User: The target is lysozyme: MADAGMDVLRLAGEVLRDTDDAAAAAHRFEALASWVFNLGATNLSSSTMLKRIKEKRWEDAAREMLRWDKATVDGVKKTLPGLTKRRQSEAHYFLTGEVVIF
The starting design is a 93-residue minibinder: MLKEKILRLLLRVLFRLRRYFRADGSEAFRNAFASFFKFILDVFDGKFDEDQADDFEKFLKKLAEEFGLDVEEKEELEEVTKEIKELVKEDDQ

Folding the sequences together gives this model.
Amino acid sequence: MADAGMDVLRLAGEVLRDTDDAAAAAHRFEALASWVFNLGATNLSSSTMLKRIKEKRWEDAAREMLRWDKATVDGVKKTLPGLTKRRQSEAHYFLTGEVVIF
Amino acid sequence: MLKEKILRLLLRVLFRLRRYFRADGSEAFRNAFASFFKFILDVFDGKFDEDQADDFEKFLKKLAEEFGLDVEEKEELEEVTKEIKELVKEDDQ
Repeated sequence: MADAGMDVLRLAGEVLRDTDDAAAAAHRFEALASWVFNLGATNLSSSTMLKRIKEKRWEDAAREMLRWDKATVDGVKKTLPGLTKRRQSEAHYFLTGEVVIF
Repeated sequence: MLKEKILRLLLRVLFRLRRYFRADGSEAFRNAFASFFKFILDVFDGKFDEDQADDFEKFLKKLAEEFGLDVEEKEELEEVTKEIKELVKEDDQ
């Protein structure tokens, strides 16, 4: 988790800091660190999700987080319900600071 | 780098304590989380000196009492704090 947090700070730390809602900055950071821990910093750095974060379009960023719910199964990229549920919880926490299990 | 080492230690503590910050939205827990993240940003921005490390130590001791941390958790925080203060001291020389 610490390495994921380092990557989030490197890629998005400036925009997360630039807010009048310090509590939101903190839970946005933690949600992103969880996402990066699971999916990797390379995926974040090249993502539309990061672009929306830098624009401070938080709902749009959360919507982009939801799209990352696929894995390769027998050579085919498929949506996995367990990943979808994890992304939903991460996106909700990113927006609200509330933990909801989907 | 010494900044990276300090930052990793703060992040380790943050993620160790995250369950307390995720508690049912008490103002105290949310304020503590925001304050903790501010220390992390200060390290990231290169604004973390011996005075800030002392403030962080006091902050963690206060959290340990407010969250009711067990002996193992308190010992871990003390160990991390000691390491952070050593690293900051080296950086100031």
How does it sit?

Reply: Every structure and outcome here is computed, not measured. Two binder helices lie against a mostly helical site. Leu7, Leu11 and Phe15 on the first and Phe37 on the second cover a hydrophobic patch that includes target Met6, Leu9 and Phe29. Around it, binder Arg8, Arg22 and Asp45 form salt bridges with target Asp3, Glu30 and Arg17, respectively. This design is the first template, and any variant predicted to improve on the template replaces it.

User: Weaker or stronger: the binder with p.Arg8Glu + p.Phe44Leu?

Reply: Weaker, by prediction. Glu8 gives up the salt bridge to target Asp3, and Leu44 leaves target Leu9, making a backbone hydrogen bond with target Arg17 instead. Either loss could matter.

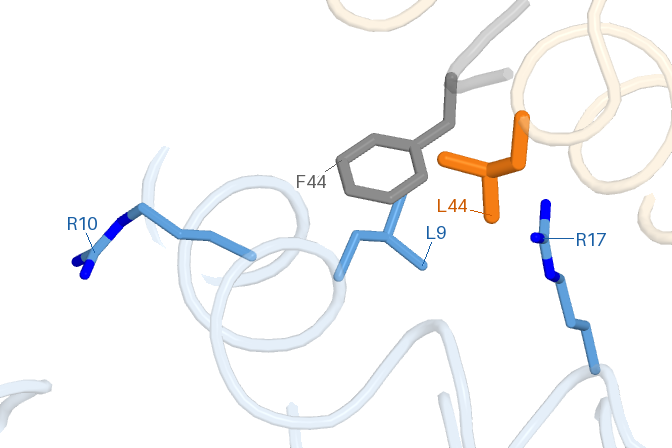
p.Phe44Leu near target Leu9, Arg10 and Arg17, with the old side chain gray, the new one orange and target residues blue. Throughout, dashed lines are the polar contacts of just the one model drawn; the text goes by what most predictions agree on, which may be fewer bonds.

User: Would you expect p.Arg8Tyr + p.Phe37Leu to loosen the binder's hold?

Reply: Yes, the predicted hold loosens. Tyr8 trades the salt bridge for contact with target Ala2. Leu37 keeps target Ala25, Ala26 and Phe29 but no longer reaches Leu9, which may leave the patch underfilled.

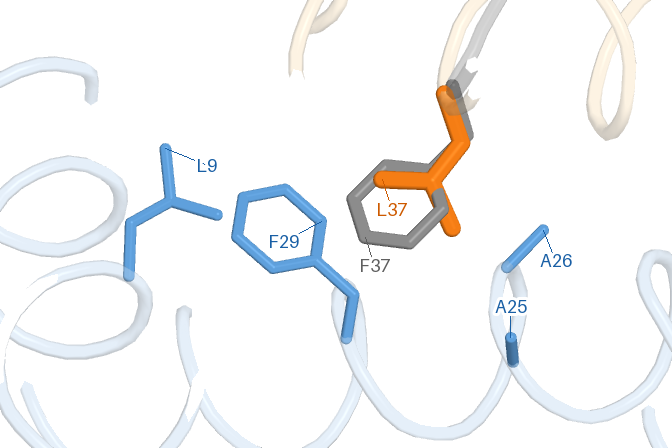
p.Phe37Leu with target Leu9, Ala25, Ala26 and Phe29.

User: Would p.Leu7Val + p.Arg8Tyr be a step backward?

Reply: No, a predicted step forward, and this becomes the template. Val7 keeps target Met6 but drops Leu9, Tyr8 rests against target Ala2, and binder Glu4 gains a salt bridge to target Arg10. The Asp3 bridge appears dispensable, which casts suspicion on Leu37 in the previous variant.

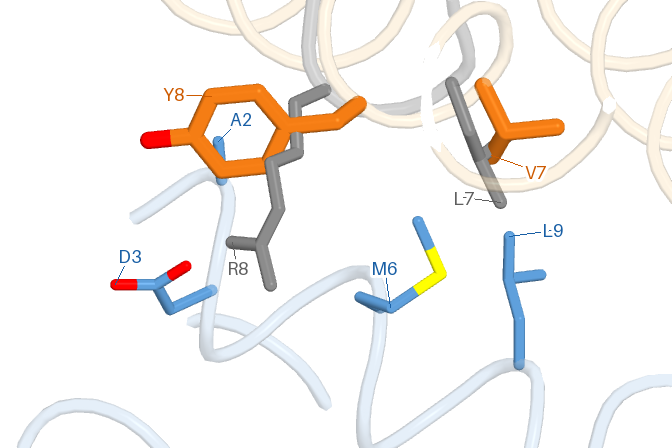
p.Leu7Val + p.Arg8Tyr with target Ala2, Asp3, Met6 and Leu9.

User: True or false: p.Val7Ile + p.Phe37Tyr strengthens binding.

Reply: False; predicted binding gets far weaker. Ile7 touches target Met6 just as valine does, but Tyr37 loses target Leu9. Its hydroxyl may be hard to accommodate among nonpolar side chains.

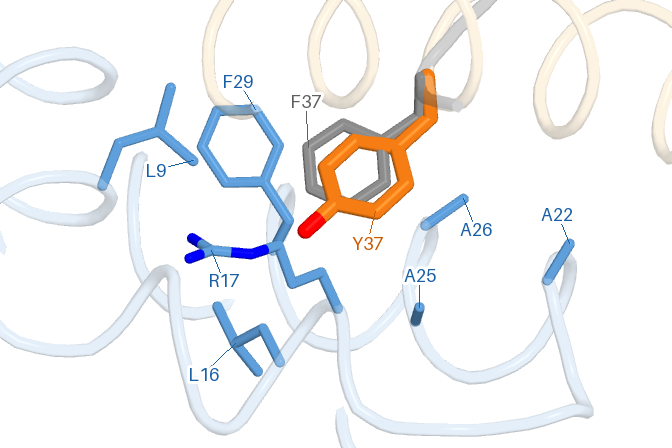
p.Phe37Tyr with target Leu9, Ala25, Ala26 and Phe29.

User: Weaker or stronger with p.Phe33Trp + p.Phe44Met?

Reply: Weaker in the prediction. The larger Trp33 finds no partners beyond target Ala26 and Glu30. Met44 keeps target Leu9 and exchanges Arg10 for Gly13, while binder Leu14 slips off target Phe29. Neither mutation can be singled out.

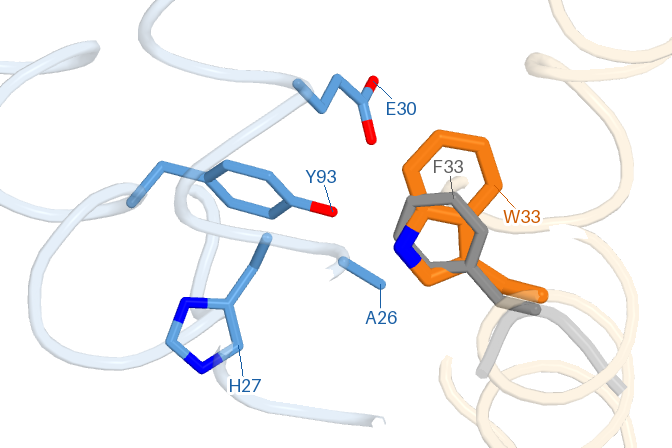
p.Phe33Trp with target Ala26 and Glu30.

User: Would p.Phe15Trp + p.Arg22Met + p.Phe37Tyr + p.Leu41Ala loosen the hold?

Reply: Yes, drastically by prediction, and no reliable placement emerges. In the template, Phe15 fits among target Met1, Ala2, Gly5, Phe29 and Ala33, where tryptophan may be too bulky. Met22 cannot form the bridge to target Glu30, Ala41 offers target Arg17 less surface, and Tyr37 is already suspect.

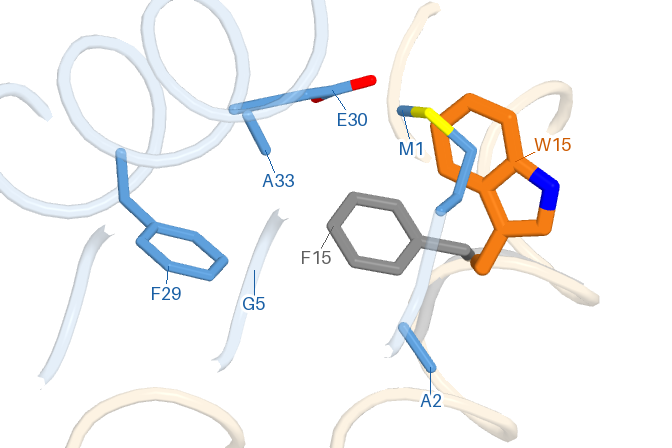
p.Phe15Trp, overlaid on the template's pose, with target Met1, Ala2, Phe29 and Ala33.

User: Is p.Val7Ile + p.Leu11Ile + p.Leu14Arg + p.Leu41Met a step backward?

Reply: Yes, predicted binding worsens greatly, and the binder's position is uncertain. Leu11 normally nestles among target Ala2, Gly5, Met6 and Phe29, where isoleucine's branching near the backbone may fit poorly. Arg14 also replaces a nonpolar neighbor of target Phe29 with a charge.

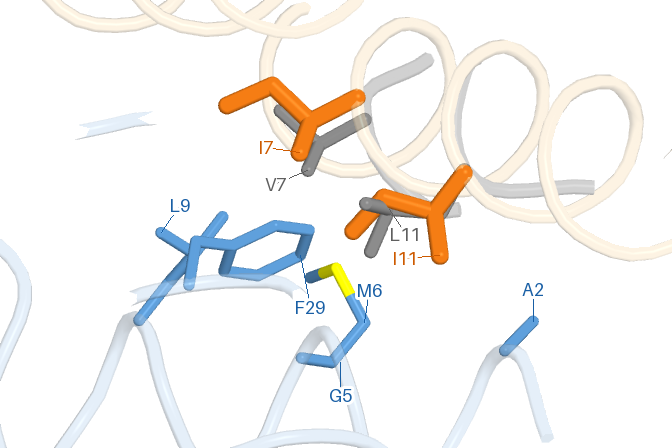
p.Leu11Ile + p.Val7Ile with target Ala2, Gly5, Met6 and Phe29.

User: True or false: p.Leu11Glu + p.Arg18Met + p.Arg22Ala + p.Phe37Tyr strengthens binding.

Reply: False; computed binding is far weaker, with no trustworthy arrangement. Glu11 would bury a charge in the hydrophobic patch, both arginines beside target Glu30 disappear, and Tyr37 returns. Any of these could contribute.

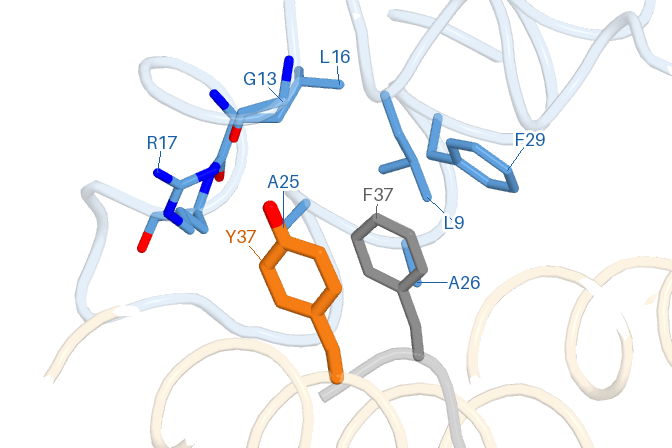
p.Phe37Tyr with target Leu9, Ala25, Ala26 and Phe29.

User: Weaker or stronger with p.Arg22His + p.Asp45Ala?

Reply: Stronger, as predicted, so both mutations join the template. His22 replaces the salt bridge to target Glu30 with a hydrogen bond. Ala45 still touches target Arg17, whose salt bridge passes to binder Asp42. Binder Lys47 also meets that arginine, and Lys38 comes close despite its like charge. Both target charges thus keep a partner, though which mutation helps is unresolved.

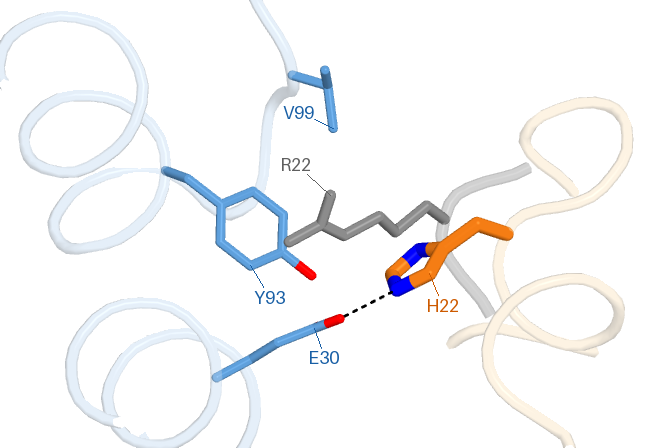
p.Arg22His with target Glu30, Tyr93 and Val99.

User: Would you expect p.Leu11Trp + p.Ala34Leu to loosen the hold?

Reply: Yes, the modelled hold loosens severely, and no convincing complex forms. Both add bulk at existing contacts, Trp11 by target Gly5 and Met6, and Leu34 by target Ala22. Crowding is a plausible cause.

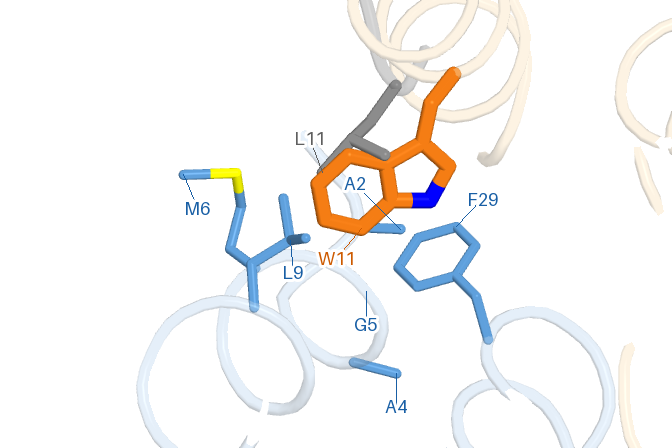
p.Leu11Trp with target Ala2, Gly5, Met6 and Phe29.

User: Would p.Leu14Ile + p.Asp42Arg set the binder back?

Reply: Yes, a long way in the prediction, leaving its placement unresolved. Leu14 only grazes target Phe29 in the template, whereas Asp42 pairs with target Arg17. Turning that attraction into repulsion seems the likelier cause.

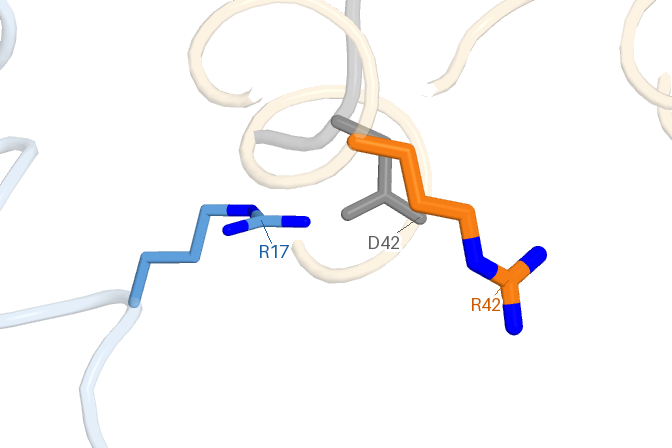
p.Asp42Arg, overlaid on the template's pose, with target Arg17.

User: True or false: p.Phe37Tyr + p.Leu41Lys strengthens binding.

Reply: False; predicted binding falls steeply, without a dependable pose. Besides the hydroxyl at 37, this puts a positive charge where Leu41 lies against target Arg17, already flanked by binder lysines.

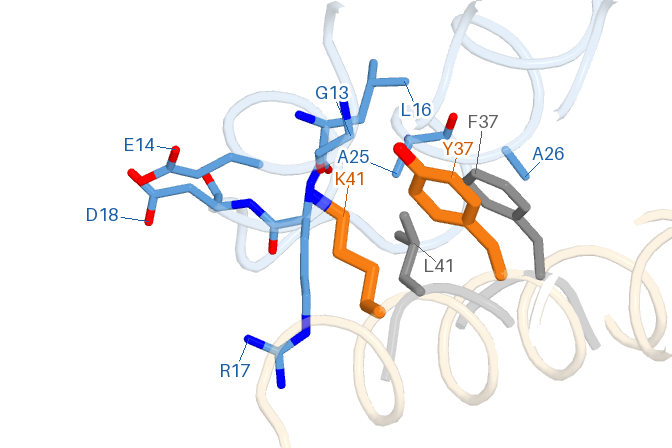
p.Phe37Tyr + p.Leu41Lys, overlaid on the template's pose, with target Arg17, Ala25 and Ala26.

User: Weaker or stronger with p.Val7Ile + p.Arg12Ser + p.Ala34Ile + p.Ala45Gly?

Reply: Neither; the prediction is about level, so the template stays. Ile7 keeps target Met6, and Ile34 adds target Ala23 to Ala22, while Ser12 and Gly45 only brush target Ala2 and Arg17, respectively. Gains and losses may cancel. Since Ile7 and a larger residue at 34 are tolerated here, Tyr37 and Trp11 look more responsible for the earlier losses.

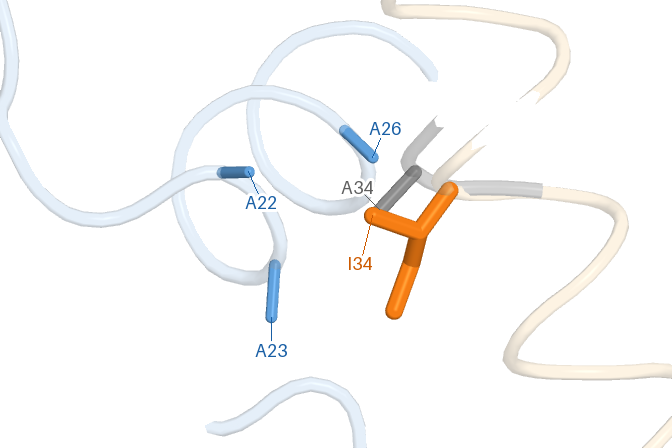
p.Ala34Ile with target Ala22, Ala23 and Ala26.

User: Would p.Phe37Glu + p.Phe44Trp loosen the hold?

Reply: Yes, it is predicted to loosen. Trp44 adds target Met6 and a hydrogen bond to the backbone of target Leu9. But Glu37 abandons target Leu9, Ala25 and Phe29 and sits near the like-charged Glu30, which loses its bond to binder His22. That probably outweighs anything tryptophan offers.

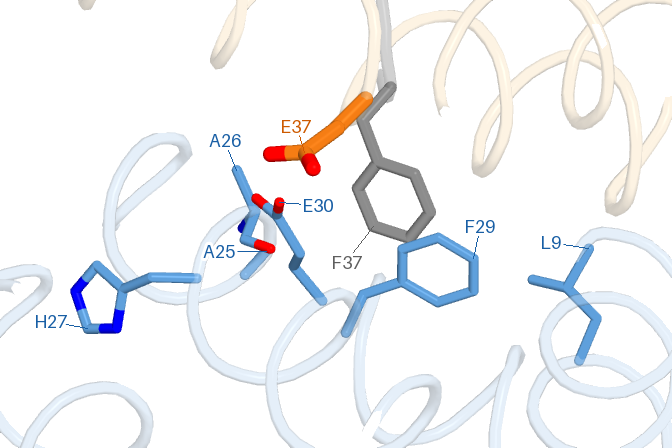
p.Phe37Glu with target Leu9, Ala26, Phe29 and Glu30.

User: Is p.Arg18Ala + p.Phe29Leu + p.Arg30Lys + p.Val88Ala a step backward?

Reply: No, a computed step forward, and all four enter the template. Ala18 gives up a salt bridge to target Glu30, and binder positions 29, 30 and 88 have no lasting target contact before or after. The contacts do not explain the gain.

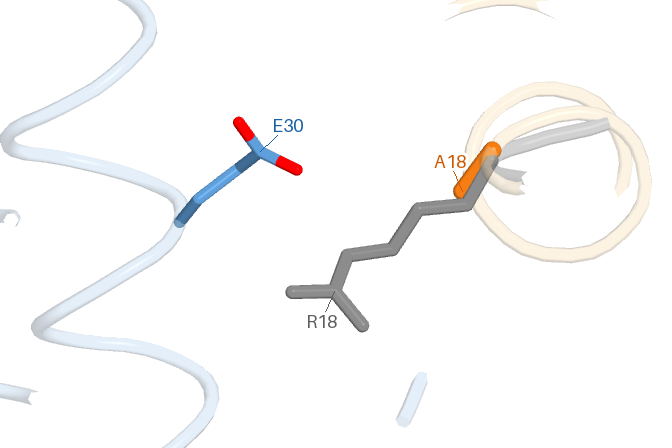
p.Arg18Ala with target Glu30.

User: True or false: p.Val13Ala + p.Phe44His + p.Lys47Glu + p.Glu78Lys strengthens binding.

Reply: False; predicted binding is essentially unchanged, and the template stays. Glu47 gains a salt bridge to target Arg17, while His44 keeps target Leu9 but loses Arg10, as does binder Glu4. Positions 13 and 78 stay off the interface. The changes may offset each other.

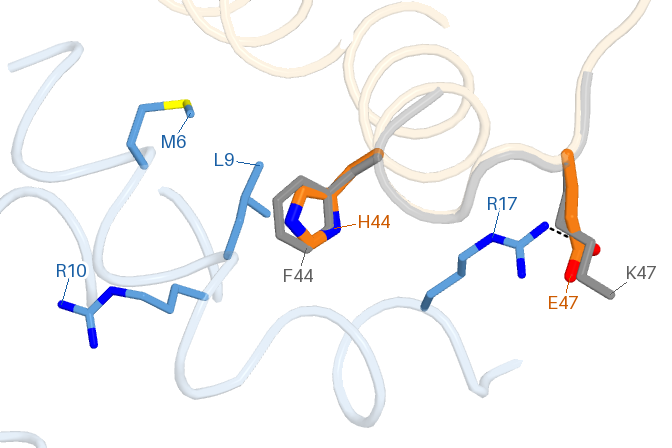
p.Phe44His + p.Lys47Glu with target Leu9, Arg10 and Arg17.

User: Weaker or stronger with p.Val7Ala + p.Leu11His + p.Phe44Met + p.Lys47Pro?

Reply: Far weaker by prediction, with no settled binding mode. His11 brings a polar ring into the hydrophobic patch, Ala7 offers target Met6 less surface, Met44 removes the ring beside target Leu9, and Pro47 constrains the loop by target Arg17. His11 is a likely contributor, given the other variants at that position.

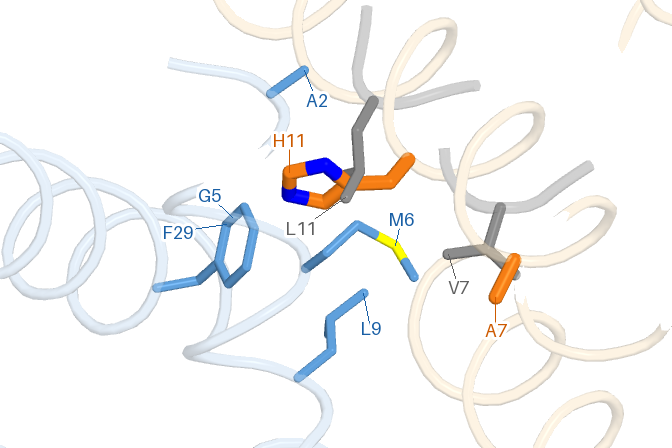
p.Leu11His + p.Val7Ala with target Gly5, Met6, Leu9 and Phe29.

User: Would you expect p.Glu4Val + p.Leu11Ile + p.Phe37Asp + p.Leu41Tyr to loosen the hold?

Reply: Yes, sharply in the model, which cannot place the binder with confidence. Val4 cannot bridge to target Arg10, Ile11 reshapes a central contact, Asp37 puts a charge against the hydrophobic patch, and Tyr41 adds bulk by target Arg17. Their effects cannot be separated.

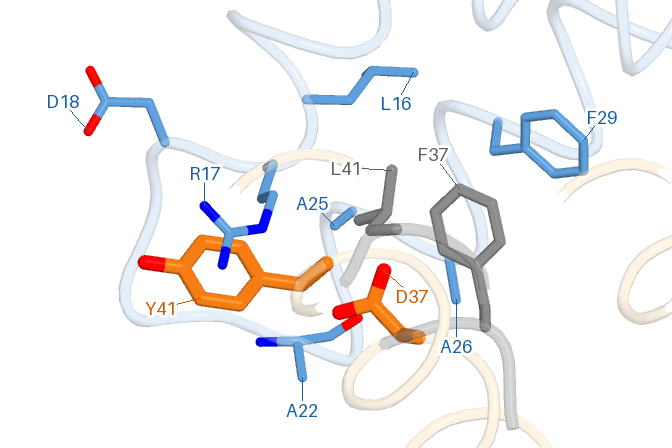
p.Phe37Asp + p.Leu41Tyr, overlaid on the template's pose, with target Arg17, Ala25, Ala26 and Phe29.

User: Would p.Leu14Phe + p.Phe37Leu be a step backward?

Reply: Yes, predicted binding worsens. Phe14 makes fuller contact with target Phe29 and reaches Glu30, but Leu37 loses target Leu9 and Ala25, and binder Phe33 leaves target Ala26. A ring at 14 apparently cannot replace the one at 37.

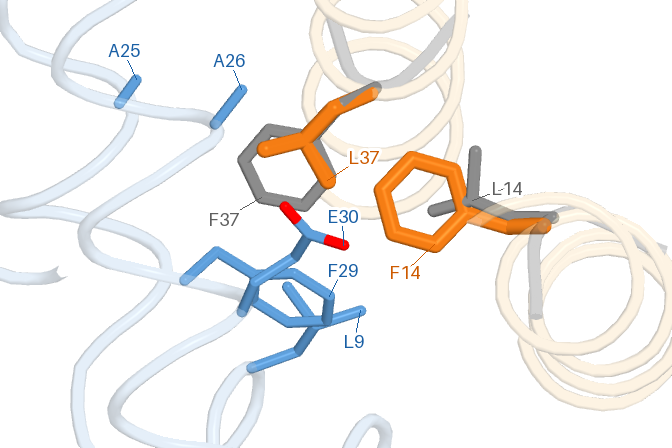
p.Leu14Phe + p.Phe37Leu with target Leu9, Ala25, Phe29 and Glu30.

User: Which design is best overall?

Reply: The template carrying p.Leu7Val + p.Arg8Tyr + p.Arg18Ala + p.Arg22His + p.Phe29Leu + p.Arg30Lys + p.Asp45Ala + p.Val88Ala. It is predicted to bind far better than the start, with a confidently modelled interface.

Its sequence is: MLKEKIVYLLLRVLFRLARYFHADGSEALKNAFASFFKFILDVFAGKFDEDQADDFEKFLKKLAEEFGLDVEEKEELEEVTKEIKELAKEDDQ

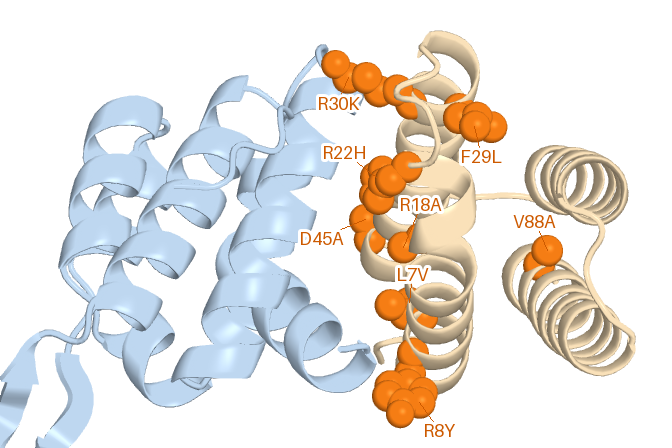
The whole final complex, with the target pale blue, the binder pale orange and side chains that differ from the start as orange spheres.

User: What does this target want from a binder?

Reply: The predictions favor a closely fitted hydrophobic center: binder Leu11 against target Ala2, Gly5, Met6 and Phe29, Phe15 beside it, and Phe37 spanning target Leu9, Ala25, Ala26 and Phe29. Every variant altering these, or Leu41 by target Arg17, fares worse, though always with other mutations present. Binder Phe33 and Phe44 add flanking aromatic contacts.

At the rim, they favor a compact nonpolar residue at binder position 7, tyrosine at 8, Glu4 facing target Arg10, His22 bonding to target Glu30, and Asp42 pairing with target Arg17. Alanine serves at 18 and 45, so more salt bridges are not automatically better.

They argue against charge, polarity or altered shape at 11 and 37, even tyrosine's single hydroxyl, and against adding positive charge at 41 or 42 beside target Arg17.